# A minibinder against a bacterial flavodoxin-like protein

The target is a bacterial protein containing a flavodoxin-like fold domain. Its site spans helices, strands and loops, offering a mixture of nonpolar side chains, histidines, charged groups and exposed backbone.

Target sequence: MKTLVIVIHPDLENSVINKRWIEELNKYPEKYTIHDLHALYPDEQIDVAHEQELVAAHDKIIFQFPFYWFNCPPFLKRWLDLVLTHGWAYGKGSGYKLAGKKVALSIAAGINEEDYRSGGRYKYTLKQLTAPFEITFDYIKADYKPLFAFYGAEHDATEARIEESTKDYISFLGEM

Starting binder, a helical design of 63 residues: MTDFSKAIRVLWKYTKDPTLYSIALNRYPKEKAKEFLEFLEKNKYEKDFIEKVKEYLREKGVI

A model of the two together, with the target as the first chain:
Amino acid sequence: MKTLVIVIHPDLENSVINKRWIEELNKYPEKYTIHDLHALYPDEQIDVAHEQELVAAHDKIIFQFPFYWFNCPPFLKRWLDLVLTHGWAYGKGSGYKLAGKKVALSIAAGINEEDYRSGGRYKYTLKQLTAPFEITFDYIKADYKPLFAFYGAEHDATEARIEESTKDYISFLGEM
Amino acid sequence: MTDFSKAIRVLWKYTKDPTLYSIALNRYPKEKAKEFLEFLEKNKYEKDFIEKVKEYLREKGVI
Repeated sequence: MKTLVIVIHPDLENSVINKRWIEELNKYPEKYTIHDLHALYPDEQIDVAHEQELVAAHDKIIFQFPFYWFNCPPFLKRWLDLVLTHGWAYGKGSGYKLAGKKVALSIAAGINEEDYRSGGRYKYTLKQLTAPFEITFDYIKADYKPLFAFYGAEHDATEARIEESTKDYISFLGEM
Repeated sequence: MTDFSKAIRVLWKYTKDPTLYSIALNRYPKEKAKEFLEFLEKNKYEKDFIEKVKEYLREKGVI
């Protein structure tokens, strides 16, 4: 069972969490296909057929990105709009090409976890703030799984926490 | 669309090999590029394909 990790980070080389996670996954290329969108498309011109073929070849799809302004990067939204087409991902006669594939988000957030909750500074959990992804992948009949997250990247990103999260990420990808 | 992007997508079209795709796309240091080429030769990929990959890597200064 192969896992496609679609990485959407506008400056991956200078990231702390996202880069470290990818470095670990790259040790196991037989398990994880690392698909760095900005590396493949520096002009942001998506080859839709290529993306659809790549997705079709995998059983698990992960979208890995930083959480900026309480949302995903704009290039991920563009990917969804262009790749999840009528007649392929949904619609009568499409075959629902993502049907039954396991899908999840892997998020690095700068803000502490306690701030993302009903009584917290920002009121809503990451699960709530990513509900549009849940609806999207449910609509196209994928098996949307709980998200994986690193919180507090701007406040408490010790080497020990980062390394522990890397081990937890491998476990998450294996168990989802 | 860059020449690197074209080469990676051609690689996918030719091989349909996700492992090879991931290795090639993630552009490791020059020593990793050498390991990648040795992997292709060891696993008996076609000569024409390997030469296209070498040409691409030379053009980008990786090898």

All structures and outcomes here are computed, and none has been checked by experiment. Each trial makes one replacement in the incumbent, the best design so far, and the replacement is carried forward only if it improves on that design.

## The second helix and its adjoining loops

Q: What does Y21N, in the binder's second helix, do to the starting design?

A: It gives a much poorer predicted binder. Tyr21 hydrogen-bonds to the target's His35 and His50 and rests against both of them and Leu54. With asparagine, the binder has no reliable placement. Asparagine can form hydrogen bonds too, but it probably lacks the reach and broad surface of the aromatic ring.

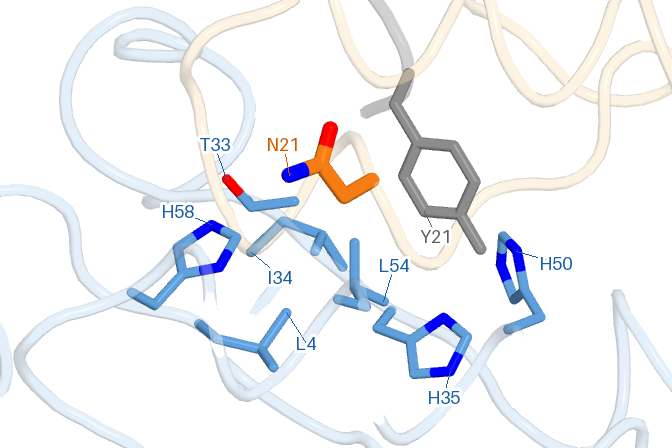
Y21N laid onto the earlier pose, with the old side chain gray, the new one orange and target residues, including His35, His50 and Leu54, blue. Throughout, dashed lines are the polar contacts of just the one model drawn; the description keeps to bonds found in a majority of the models.

Q: How does S22R, one position along, fare?

A: The modelled interaction gets much weaker. Binder Ser22 lies against the target's Thr33 and hydrogen-bonds to the backbone of its Ile34, whereas the arginine variant finds no convincing fit. So close to a target strand, there is probably room for a small hydroxyl but not for a long, charged side chain.

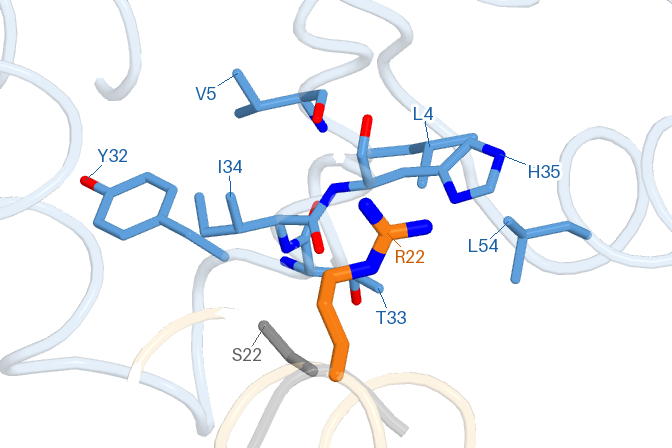
S22R laid onto the earlier pose, beside target Tyr32, Thr33 and Ile34.

Q: What follows from Y28N, in the loop after that helix?

A: The result is a far poorer predicted binder, with an uncertain position on the target. Binder Tyr28 has no consistent target contact, so lost contacts do not explain this. Its ring may instead support the binder's own fold.

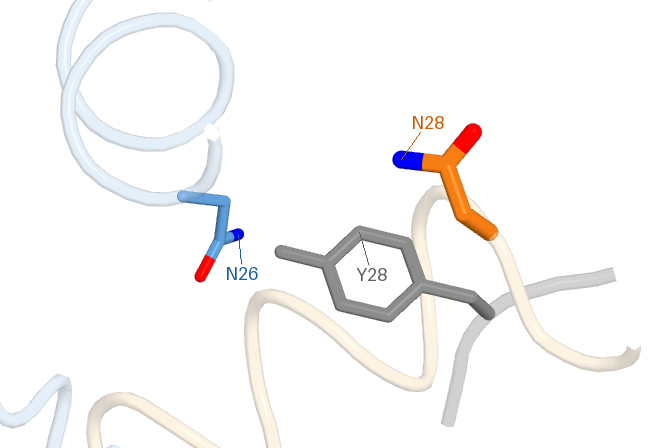
Y28N laid onto the earlier pose, with target Asn26.

Q: Back in the second helix, what is the effect of L25E?

A: It greatly weakens the modelled interaction. Binder Leu25 nestles against the target's His35, Ala39 and Leu40, and with glutamate no dependable complex emerges. A likely reason is the cost of taking a carboxylate out of water and pressing it onto a largely nonpolar patch.

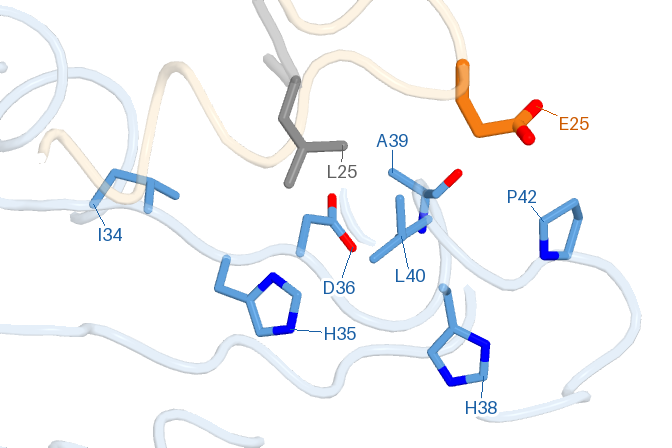
L25E laid onto the earlier pose, near target His35, Ala39 and Leu40.

Q: What about K16E, in the loop between the first two helices?

A: This variant is a much poorer predicted binder. Binder Lys16 only grazes the target's Glu53, yet reversing its charge leaves the binding arrangement unresolved. Charges act over a distance, so a helpful attraction may have become a repulsion.

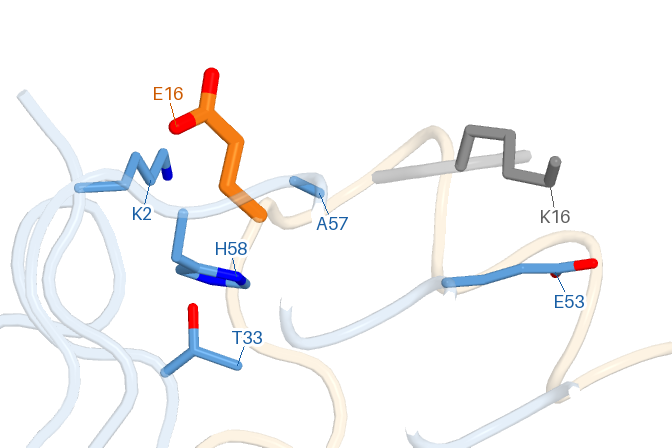
K16E laid onto the earlier pose, near target Glu53, Ala57 and His58.

## The first helix and the surrounding scaffold

Q: What happens with F4A, early in the first helix?

A: The modelled interaction gets weaker, and the starting design remains the incumbent. Binder Phe4 makes no lasting contact with the target, but the alanine variant cannot be placed with confidence. The contacts offer no explanation, though the large ring may help hold the first helix in position.

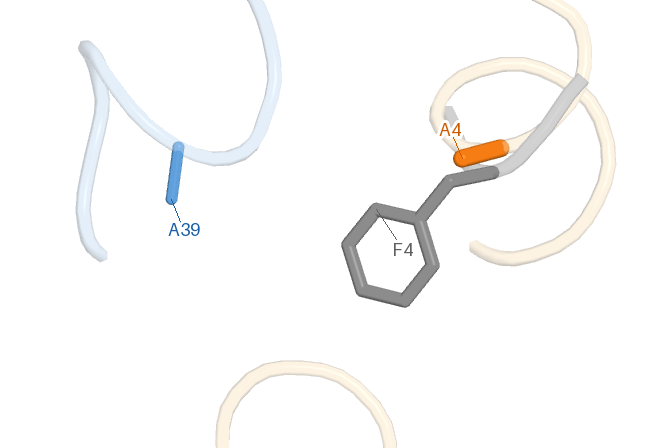
F4A, shown with target Ala39.

Q: What happens with N43Y, in the third helix?

A: The design becomes a much better predicted binder and takes over as the incumbent, so Tyr43 is carried forward. Neither asparagine nor tyrosine at this binder position keeps contact with the target, which leaves the gain without a direct explanation. Better packing within the binder is one possibility.

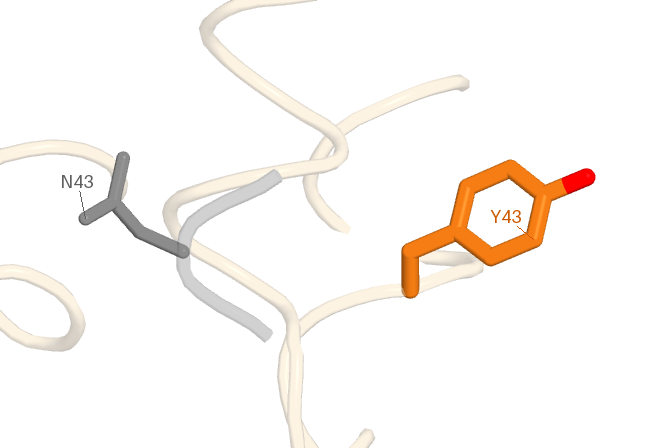
N43Y, with the old binder laid onto the new pose and no target residue close enough to draw.

Q: With Tyr43 in place, how does the loop replacement K16A compare?

A: The modelled interaction is far weaker. Lysine's glancing contact with target Glu53 gives way to a complex with no settled arrangement. Alanine is uncharged, so repulsion cannot account for both this trial and K16E. Both remove the lysine, suggesting that its positive charge or its length matters.

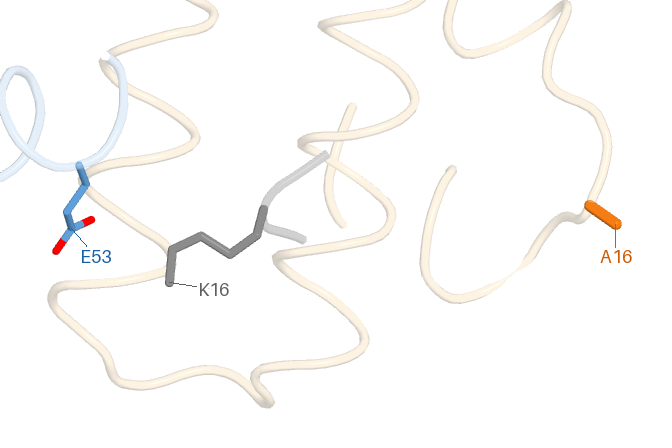
K16A laid onto the earlier pose, with target Glu53.

Q: What comes of R9K, in the first helix?

A: A much poorer predicted binder results. Binder Arg9 forms a salt bridge with the target's Asp47 and lies against that residue and His50. Lysine preserves the charge, yet yields no trustworthy placement. The position seems to need arginine's longer reach or its flat guanidinium group, which can donate several hydrogen bonds at once.

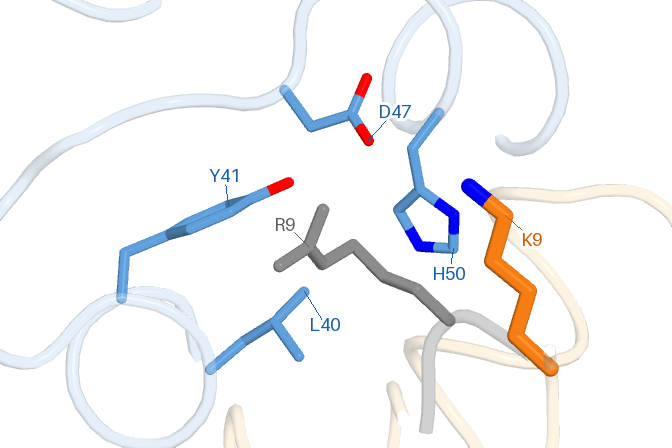
R9K laid onto the earlier pose, among target Leu40, Tyr41, Asp47 and His50.

Q: How does F4V, in the same helix, turn out?

A: The modelled interaction weakens sharply. In this incumbent, Phe4 just brushes the target's Ala39. Valine has no regular target contact, and although binder Arg9 gains a contact with target Leu40, that does not compensate. Alanine and valine are both smaller than phenylalanine, so the two trials suggest a need for bulk or an aromatic ring, perhaps for the binder's internal packing.

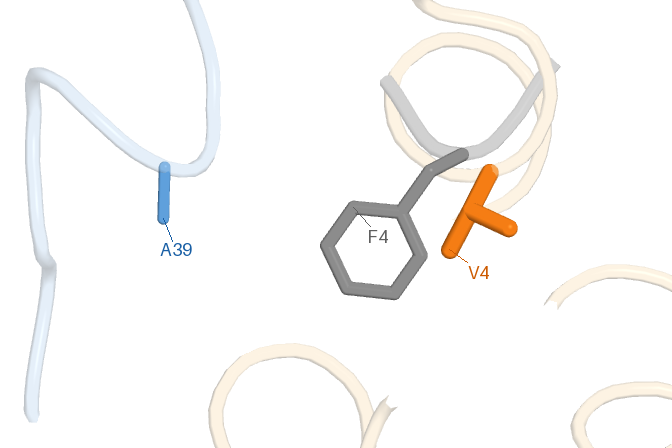
F4V, shown with target Ala39.

## Along the face of the second helix

Q: What does I23E do?

A: It makes the design a far poorer predicted binder. Binder Ile23 sits against the target's Pro29, a contact glutamate fails to maintain, and binder Pro18 also loses its contact with target His58. A nonpolar side chain plausibly suits the proline ring better, and the second loss hints that the helix shifts.

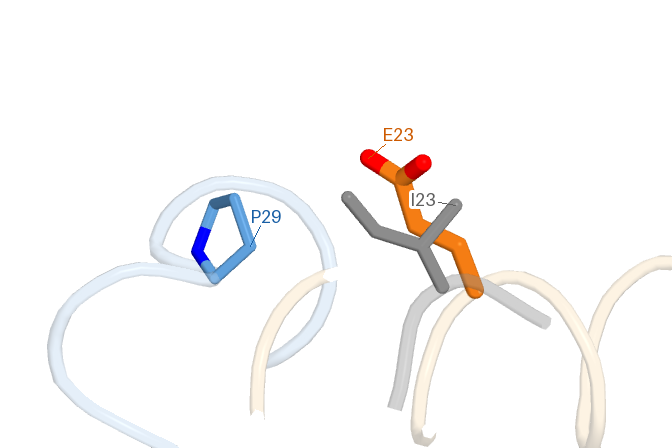
I23E, shown with target Pro29.

Q: A helical turn further on, what is the result of N26A?

A: The modelled interaction gets much weaker. The binder's Asn26 touches the target's own Asn26 and Ile34, and hydrogen-bonds to the Ile34 backbone. With alanine, no clear binding position emerges. A methyl group cannot form that bond, which probably helps fasten the helix to the target strand.

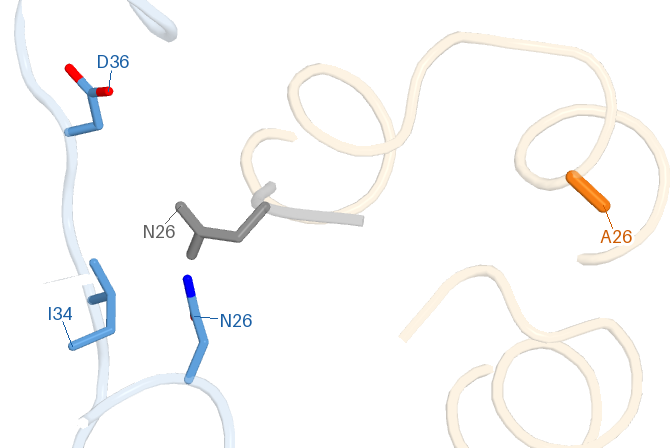
N26A laid onto the earlier pose, beside target Asn26, Ile34 and Asp36.

Q: And N26H, at the same binder position?

A: This too is a much poorer predicted binder, again without a reliable placement. Histidine can donate and accept hydrogen bonds, but its ring is bulkier than an amide and presents its polar atoms differently. Together, the two replacements suggest that bonding to the backbone of target Ile34 depends on asparagine's particular size and geometry.

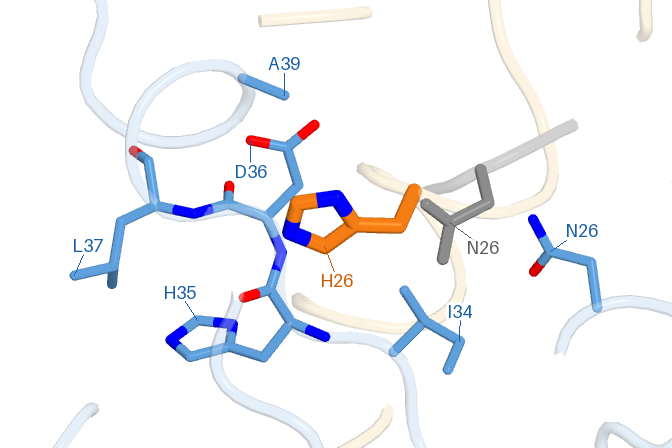
N26H laid onto the earlier pose, beside target Asn26, Ile34, His35 and Asp36.

Q: How does the incumbent respond to Y21S?

A: Its modelled interaction becomes far weaker. Binder Tyr21 here lies against the target's Thr33, His35, His50 and Leu54, hydrogen-bonding to both histidines. Serine keeps a hydroxyl but holds it close to the backbone, and the complex is left poorly defined. As with Y21N, a small polar group apparently cannot replace a ring that both fills the space and delivers a hydroxyl to the histidines.

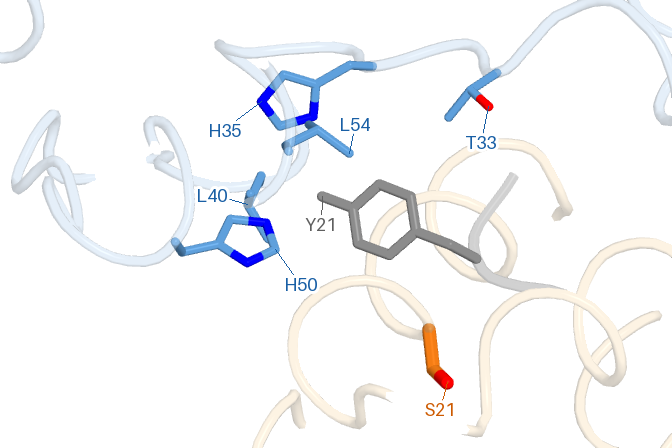
Y21S, shown with target Thr33, His35, His50 and Leu54.

## The fourth helix and the rim of the interface

Q: What is the effect of I50K, in the fourth helix?

A: The modelled interaction gets stronger, and Lys50 joins Tyr43 in a new incumbent. Neither side chain at binder position 50 is in steady contact with the target. Elsewhere, binder Trp12 gains packing against target Glu53, while binder Met1 loses a backbone hydrogen bond to target Asp43 and binder Arg9 loses contact with target His50. These mixed changes do not clearly explain the gain. The added positive charge might complement the site's acidic residues from a distance, or the binder might settle a little differently.

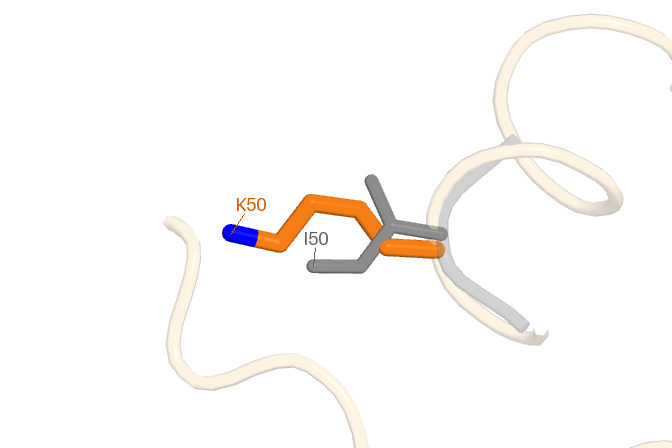
I50K, with no target residue close enough to draw.

Q: What does K30A, in the loop after the second helix, bring?

A: The modelled interaction stays about the same, so the incumbent keeps its lysine. Binder Lys30 only skims the target's Ala39, and alanine makes no persistent contact. That light touch appears to contribute little.

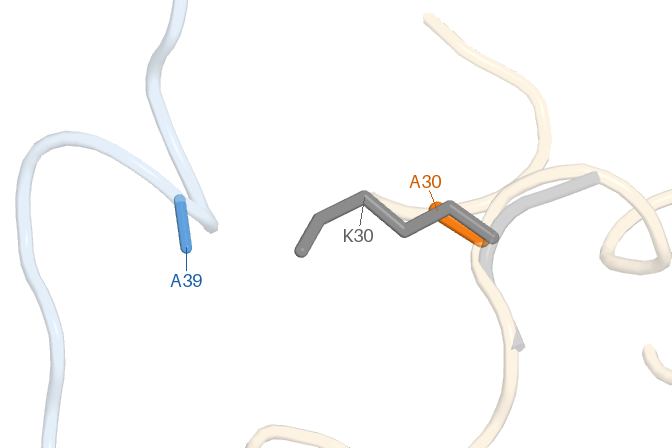
K30A, shown with target Ala39.

Q: How does R27T, in the second helix, fare?

A: It is about as good a predicted binder as the incumbent and is not adopted. Binder Arg27 hydrogen-bonds to the backbone of the target's Asn26, while threonine has no stable target contact. The bond seems dispensable, perhaps because water can readily replace it at the rim.

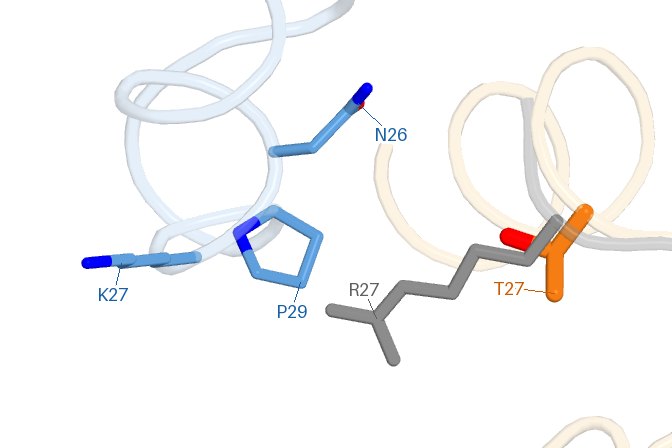
R27T, shown with target Asn26, Lys27 and Pro29.

## The interface as a whole

The best design carries N43Y and I50K. It is a much better predicted binder than the starting design, and its interface is modelled with confidence.

Final sequence: MTDFSKAIRVLWKYTKDPTLYSIALNRYPKEKAKEFLEFLEKYKYEKDFKEKVKEYLREKGVI

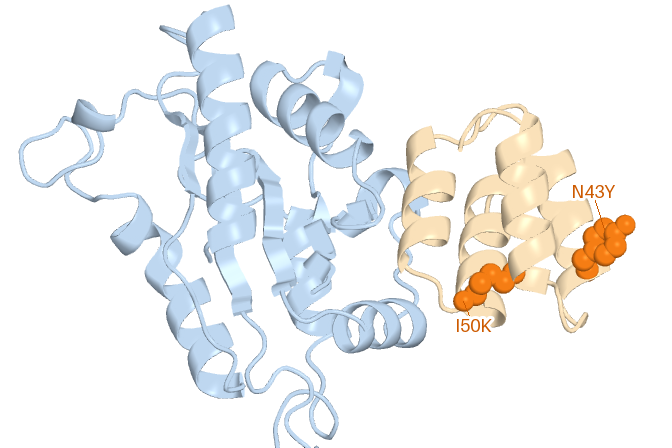
The whole final complex, with the target pale blue, the binder pale orange and the side chains changed by N43Y and I50K as orange spheres.

The predictions favor a closely fitted second helix on the binder. Position 21 does best with tyrosine, whose ring and hydroxyl meet the target's His35, His50 and Leu54. Compact serine at 22 and asparagine at 26 supply hydrogen bonds to the target backbone at Ile34. Nonpolar side chains suit position 23, against target Pro29, and position 25, against target His35 and Leu40.

Beside that helix, the predictions favor binder Arg9 and Lys16, which in the final model form salt bridges with target Asp47 and Glu53, respectively. The binder's Ser5, Ile8, Trp12, Pro18 and Thr19 also line the interface, though no trial tests them. Among binder positions with little or no target contact, Phe4, Tyr28, Tyr43 and Lys50 are preferred for reasons the contacts leave open.

The binder tolerates threonine at 27 and alanine at 30, without predicted gain. What the predictions argue against is shrinking the aromatic residues at 4, 21 and 28, crowding position 22, putting glutamate on the nonpolar contacts, removing Lys16, or assuming that a similar charge or polarity can stand in for Arg9 or the binder's Asn26.